The starting design is a 79-residue minibinder directed at a DinB family protein from a Chloroflexota bacterium.

Target: MSSRTELLQRLDAVEERLATRASLRVTPGVLTGADPSTGEQWDAGQVWAHLAEFIPYWIEQARLVAAAGVDEPVEFGRTRTDPGRVGAIERDRHQPLTVLWSETHADIEWLRRLLESVDEGSFAARGLHPTLGIMSLERIVDEFLVGHLEEHADQLDELAGDSGTGPR

Starting binder: MLRFRVSPEVREAMRRVLEEFKRSFDRLSEEEKEERLRRFNRARRRKVGEDVSLDDFLREAFPDIFDEDFEREFLSLFK

Computed backbone of the complex, before any changes:
């Protein structure tokens, strides 16, 4: 019924999907399909490195928006060219999957605790993205955290050869 | 209001939306064309950046083109 309940249910489901992918091996050298806008293709290491870096980043962004609790929107967000984002992916793409999953799993637990603790009224708190503009906390969590996890779970399915169903 | 200054990737995504809108628009009946223009004009009266996000505007103004998959692709530029 509530947005919190739906988000928590989706988070539980995606965590199980990711746990399954973390226990299975992907054939080395397989790449995602090319991004239609940028041409970018990733291997599994890049996907896992990104999972480990984006969750703490977006939790902190969500926390800042939630904590403001005022009429004025709080600035948040980044673009895909953010140096921290790019650097973390390149630095960590070759780390063992067990390490990257351990970090991702812990961060998903942190996200769960955040969602459980946020006051229901705080979901209407507003962030101001420099390009996208006004966005509610609910939308930020939905798009940049829970939905973002789901998108990368779909990518991992693709890399494992299970992605014949198209867009997620 | 959002400032025009956007990344090259965002500009390209918006260009693709406009190109597809023009292509699809030409194939519509006159009644369908009028409906799409009414929807677009209604959407653009909102204060993008202050009242609605850019992606919400694009989804409202161009729902046939800026669908769930396109929006996911577009938002990936910020994730």
């Amino acid at each position: 019924m509530s947005s919190r309940t739906e988000l928590l249910q989706r988070l539980d489901a995606v965590e199980e999907r990711l746990a399954t992918r973390a226990s299975l091996r992907v054939t080395p050298g397989v790449l995602t399909g090319a991004d239609p806008s940028t041409g970018e293709q990733w291997d599994a290491g890049q996907v896992w490195a990104h999972l480990a870096e984006f969750i703490p980043y977006w939790i902190e962004q969500a926390r800042l928006v939630a904590a403001a609790g005022v009429d004025e929107p709080v600035e948040f967000g980044r673009t895909r060219t953010d140096p921290g984002r790019v650097g973390a992916i390149e630095r960590d793409r070759h780390q063992p999957l067990t390490v990257l999953w351990s970090e991702t799993h812990a961060d998903i637990e942190w996200l769960r605790r955040l969602l459980e603790s946020v006051d229901e009224g705080s979901f209407a708190a507003r962030g101001l993205h420099p390009t996208l503009g006004i966005m509610s906390l609910e939308r930020i969590v939905d798009e940049f955290l829970v939905g973002h996890l789901e998108e990368h779970a779909d990518q991992l399915d693709e890399l494992a050869g299970d992605s014949g169903t198209g867009p997620r | 209001m959002l400032r025009f200054r956007v990344s090259p990737e965002v500009r390209e995504a918006m260009r693709r939306v406009l190109e597809e809108f023009k292509r699809s628009f030409d194939r519509l009946s006159e009644e369908e064309k009028e409906e799409r223009l009414r929807r677009f004009n209604r959407a653009r009266r909102r204060k993008v950046g202050e009242d609605v996000s850019l992606d919400d505007f694009l989804r409202e103004a161009f729902p046939d083109i800026f669908d769930e998959d396109f929006e996911r692709e577009f938002l990936s530029l910020f994730k």

Every structure and effect on binding here is a computational judgment from a predicted interface, with nothing measured.

The binder sits mainly through its fourth helix and tail. Its Phe78 nestles among target Thr79, His129, Thr131, Leu132 and Phe144, while its Lys79 forms salt bridges with target Glu143 and Glu151. On helix 3, binder Leu54 makes a backbone hydrogen bond with target Leu132, and binder Asp55 and Asp56 pair with target Arg139. This design is the first template, the best so far, against which variants are compared.

## Positions 4 and 5

Swapping phenylalanine 4 to proline and arginine 5 to lysine likely makes the binder tighter than the template. Neither loop position holds a lasting contact before or after. Elsewhere, binder Glu30 now meets target Thr81, and binder Lys79 leans on target Glu143. Proline may stiffen the loop, but the contacts offer no direct explanation. Both swaps enter the template.

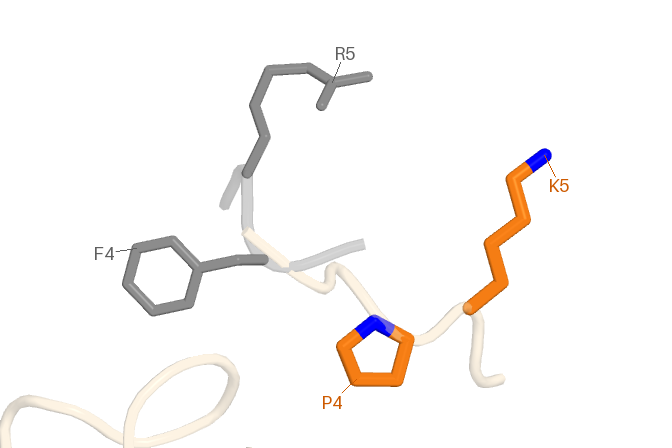
Phenylalanine 4 to proline and arginine 5 to lysine, with old side chains gray and new ones orange; target residues, blue in close-ups, are too distant to appear. Here and below, any dashes link polar atoms that lie close in one sampled model; the text follows the consensus of the predictions, so the two can differ.

## Positions 51 and 78

Changing aspartate 51 to glycine and phenylalanine 78 to glycine strongly disfavors predicted binding. The variant cannot be placed reliably on the target. Binder Asp51 only grazes target Ile134 in the template, so removing the well-surrounded Phe78 ring is the likelier cause. The template stands.

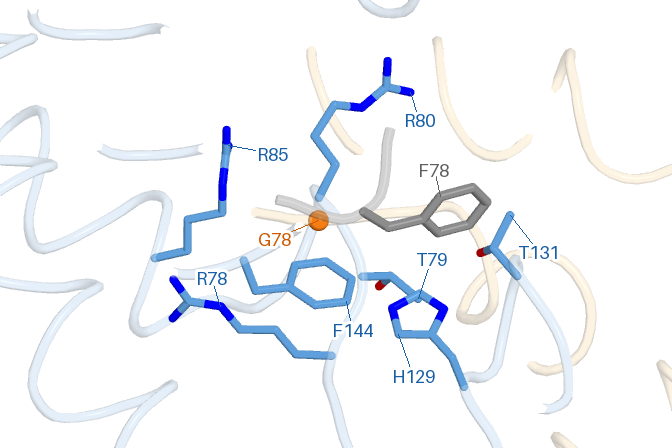
Phenylalanine 78 to glycine, near target Thr79, His129, Thr131 and Phe144.

## Positions 33 and 78

With lysine 33 to tyrosine and phenylalanine 78 to tyrosine, in silico affinity falls far below the template's. No trustworthy pose emerges. Binder Lys33, on helix 2, had hydrogen-bonded to target Ser37. Tyr78 keeps the ring but adds a hydroxyl, which may lack room or a partner beside target Leu132 and Phe144. Either swap could be responsible, and neither is kept.

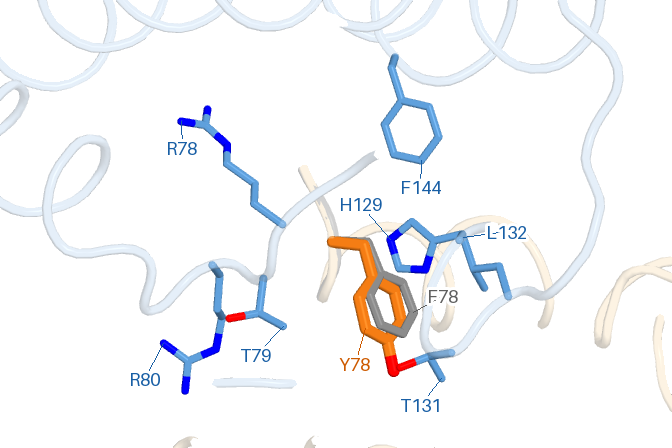
Phenylalanine 78 to tyrosine, near target His129, Leu132 and Phe144.

## Positions 2 and 56

With leucine 2 to phenylalanine and aspartate 56 to glutamate, the modelled grip tightens. Binder Leu2 had no persistent contact in the template, whereas Phe2 spreads across target Leu128 and Pro130 through Gly133, plausibly because a broad ring covers this surface well. Binder Glu56 rests against target Arg139, where Asp56 had a salt bridge.

The pose shifts, bringing binder Pro4 onto target Thr131 and giving binder Lys5 a backbone hydrogen bond with target Pro130. Binder Glu30, Lys33 and Asn41 lose contacts. The pair is carried forward.

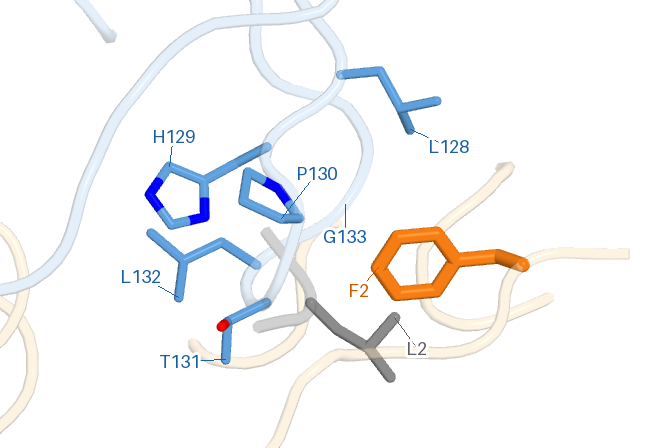
Leucine 2 to phenylalanine, beside target Leu128 through Gly133.

## Positions 78 and 79

Introducing phenylalanine 78 to isoleucine and lysine 79 to histidine is expected to lower binding sharply. The pose becomes uncertain. Branched isoleucine probably cannot fill the ring's space. Histidine, shorter than lysine and mostly uncharged, is a poor candidate to inherit the salt bridge to target Glu151. Both swaps are dropped.

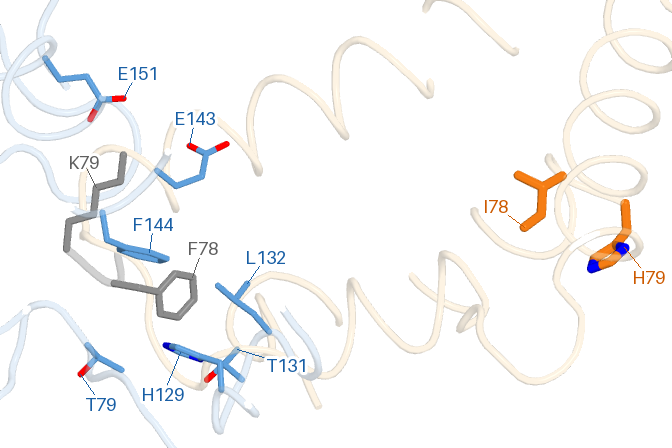
Phenylalanine 78 to isoleucine and lysine 79 to histidine, overlaid on the template pose near target His129, Phe144 and Glu151.

## Positions 2, 52, 73 and 75

Phenylalanine 2 to leucine, valine 52 to tryptophan, glutamate 73 to tryptophan and leucine 75 to asparagine together likely make a much looser binder. No dependable placement is found. The variant removes the Phe2 ring, replaces a side chain hydrogen-bonded to target Ser37, adds bulk at 52 and puts a polar group where target Leu132 met a leucine. These effects cannot be separated, and the template is unchanged.

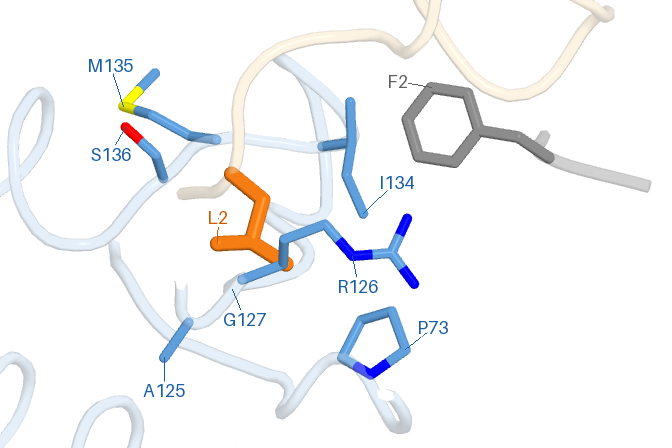
Phenylalanine 2 to leucine, overlaid on the template pose, with target Arg126, Ile134 and Met135.

## Positions 3 and 53

Swapping arginine 3 to isoleucine and serine 53 to tryptophan heavily disfavors computed binding. Ile3 loses a faint contact with target Pro130. Binder Ser53 had touched target Leu132 and hydrogen-bonded to Arg139; Trp53 instead lies against target Met135, Arg139 and Glu143. Binder Phe2 loses much of its footing, and binder Arg59 approaches the like-charged target Arg139. The bulky ring may unsettle the wider fit. Neither swap stays.

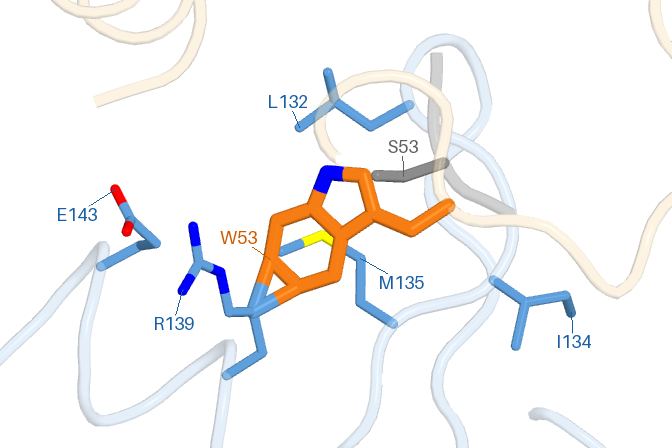
Serine 53 to tryptophan, beside target Met135, Arg139 and Glu143.

## Positions 52 and 73

For valine 52 to tyrosine with glutamate 73 to valine, in silico affinity declines relative to the template. Tyr52 only skims target Ile134, where valine skimmed Leu132 as well. On helix 4, Val73 keeps contact with target Pro36 but cannot hydrogen-bond to Ser37, a plausible cost. The template remains.

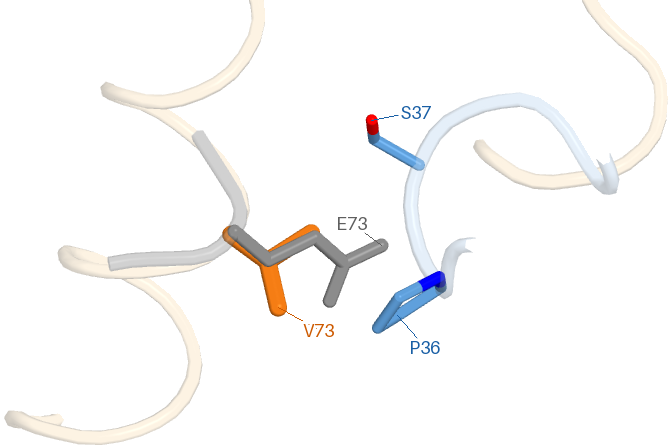
Glutamate 73 to valine, beside target Pro36 and Ser37.

## Positions 50 and 54

With glutamate 50 to asparagine and leucine 54 to methionine, the predicted grip loosens. Asn50 turns faint contacts into a backbone hydrogen bond to target Arg126 and packing with Ile134. Met54 preserves leucine's interactions with target Leu132 and adds Thr131. However, binder Phe2 loses target Leu128, Thr131 and Leu132, which may outweigh these local gains. Both swaps are set aside.

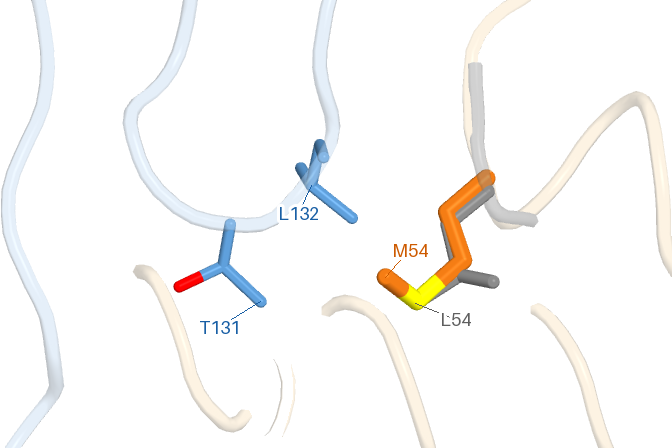
Leucine 54 to methionine, beside target Thr131 and Leu132.

## Positions 53 and 74

Introducing serine 53 to lysine and phenylalanine 74 to tryptophan is predicted to weaken binding greatly. The binder has no convincing pose. Lysine puts a positive charge where serine hydrogen-bonded to target Arg139, and tryptophan may be too large where phenylalanine met target Leu132. The template stands.

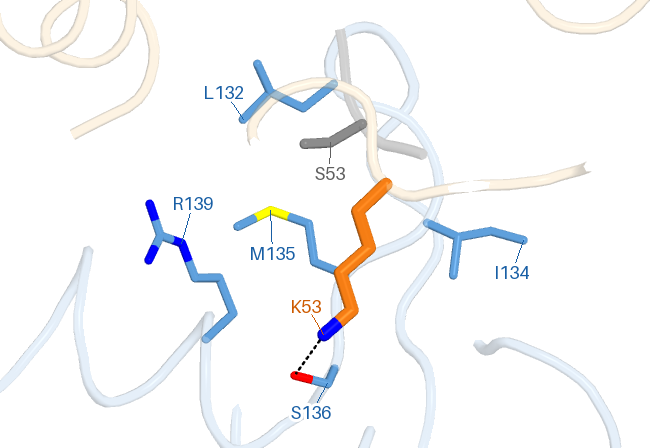
Serine 53 to lysine, near target Leu132 and Arg139.

## Positions 2 and 71

Phenylalanine 2 to isoleucine with glutamate 71 to alanine likely makes the binder looser. Ile2 retains none of the ring's contacts, and Ala71, on helix 4, gives up a salt bridge to target Arg139. Binder Lys5, Gly49 and Ser53 also lose interactions. Leucine likewise lacked contact at position 2 in an earlier template, suggesting that the ring matters. Neither swap is kept.

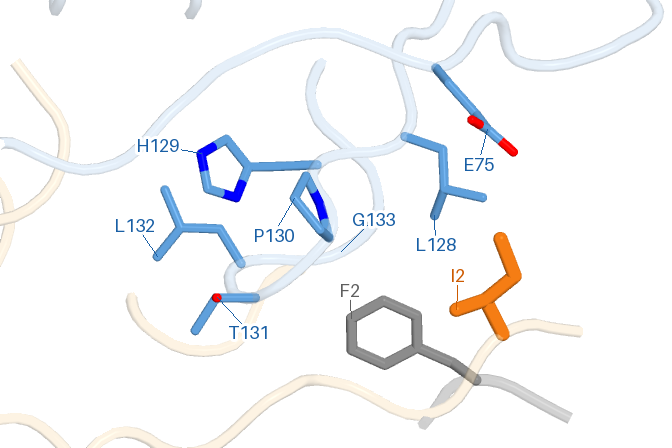
Phenylalanine 2 to isoleucine, near target Leu128 through Gly133.

## Positions 2 and 54

Changing phenylalanine 2 to methionine and leucine 54 to arginine strongly disfavors modelled binding. No credible pose results. Flexible methionine may not replace the flat ring, while arginine brings charge to a position that lay against hydrophobic target Leu132. The pair is discarded.

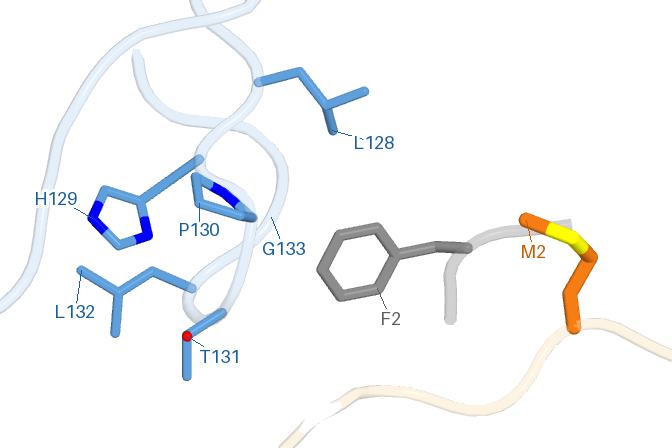
Phenylalanine 2 to methionine, overlaid on the template pose near target Leu128 through Gly133.

## Positions 51 and 75

With aspartate 51 to glutamate and leucine 75 to glutamate, in silico affinity drops steeply. The placement is unreliable. The first swap is conservative and peripheral. The second is the stronger suspect, since binder Leu75 touches target Leu132 and Glu143, so a carboxylate there would face both a nonpolar surface and a like charge. The template is unchanged.

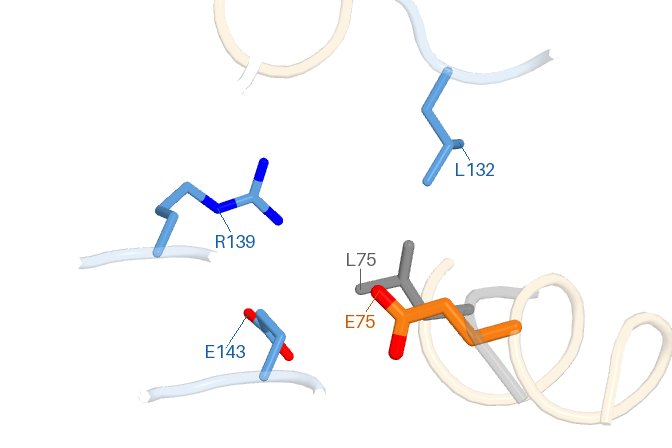
Leucine 75 to glutamate, overlaid on the template pose near target Leu132, Arg139 and Glu143.

## Positions 16 and 75

With arginine 16 to tryptophan and leucine 75 to methionine, the computed grip tightens. On helix 1, Trp16 loses arginine's glancing contacts with target Pro36 and Ser37. Met75 keeps leucine's partners, target Leu132 and Glu143, and its flexibility may ease the fit. Binder Lys79 gains a salt bridge to target Glu143, although binder Glu71 loses its bridge to target Arg139, and binder Phe2 and Phe78 shed some contact. The contacts only partly explain the gain. Both swaps join the template.

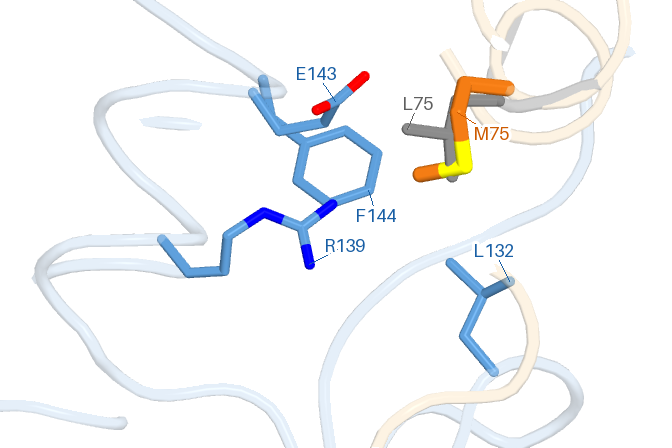
Leucine 75 to methionine, beside target Leu132 and Glu143.

## Positions 7, 47, 50 and 71

Introducing serine 7 to threonine, lysine 47 to phenylalanine, glutamate 50 to leucine and glutamate 71 to arginine is expected to raise binding. Previously out of contact, binder position 7 now grazes target Thr79, and 47 grazes target Thr131 and Leu132. Leu50 settles against target Ile134, which glutamate only brushed. Arg71 replaces an apparent repulsion from target Glu143 with a salt bridge, though it lies near positive Arg139.

Binder Phe2 and Ser53 lose some packing, and Gly49 loses a backbone hydrogen bond. Positions 50 and 71 offer the clearest chemistry, but no swap is isolated. All four are carried forward.

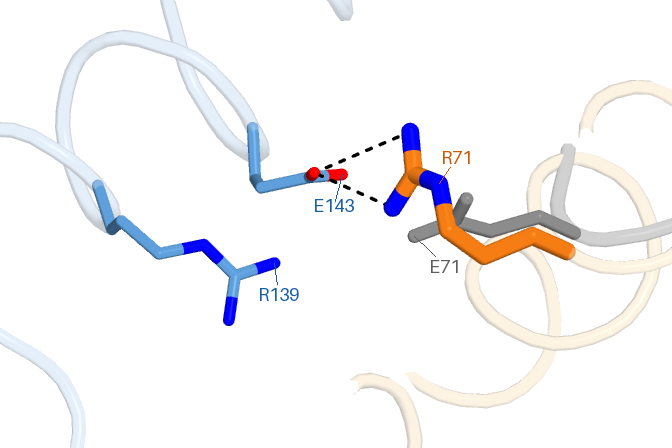
Glutamate 71 to arginine, beside target Arg139 and Glu143.

## What the target wants

That last variant is the best overall, with a confidently modelled interface and predicted binding far better than the start.

Final binder: MFRPKVTPEVREAMRWVLEEFKRSFDRLSEEEKEERLRRFNRARRRFVGLDVSLDEFLREAFPDIFDEDFRREFMSLFK

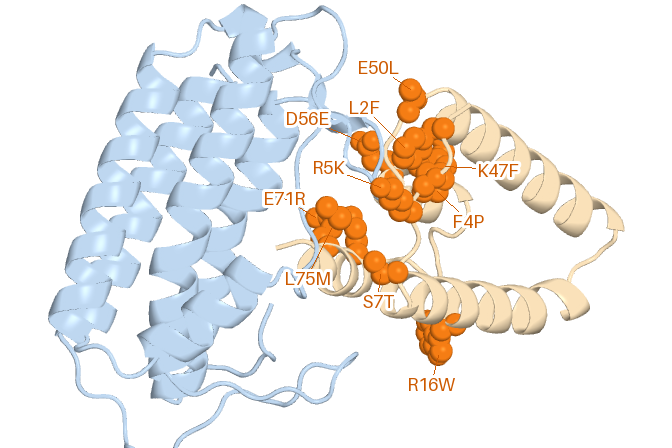
The final complex, target pale blue and binder pale orange, with side chains that differ from the start as orange spheres.

Since swaps always come in groups, preferences at single positions remain inferences. The predictions favor covering the target's Leu128 to Ile134 stretch with hydrophobic side chains: phenylalanine at binder positions 2 and 78, leucine at 50 and 54, and methionine or leucine at 75. Backbone hydrogen bonds from binder Lys5, Leu54 and Leu77 complete this fit.

They also favor matched polar partners alongside. Target Arg139 takes a small hydrogen-bonding serine at binder 53 and acids at 55 and 56, while the target's acidic Glu143 and Glu151 suit lysine at binder 79, with arginine at 71 also reaching Glu143.

The predictions argue against replacing either of those phenylalanine rings, putting polar or charged side chains at binder 54 or 75, or placing bulk or positive charge at 53. New local contacts appear to help little when they cost Phe2 most of its hold on the target.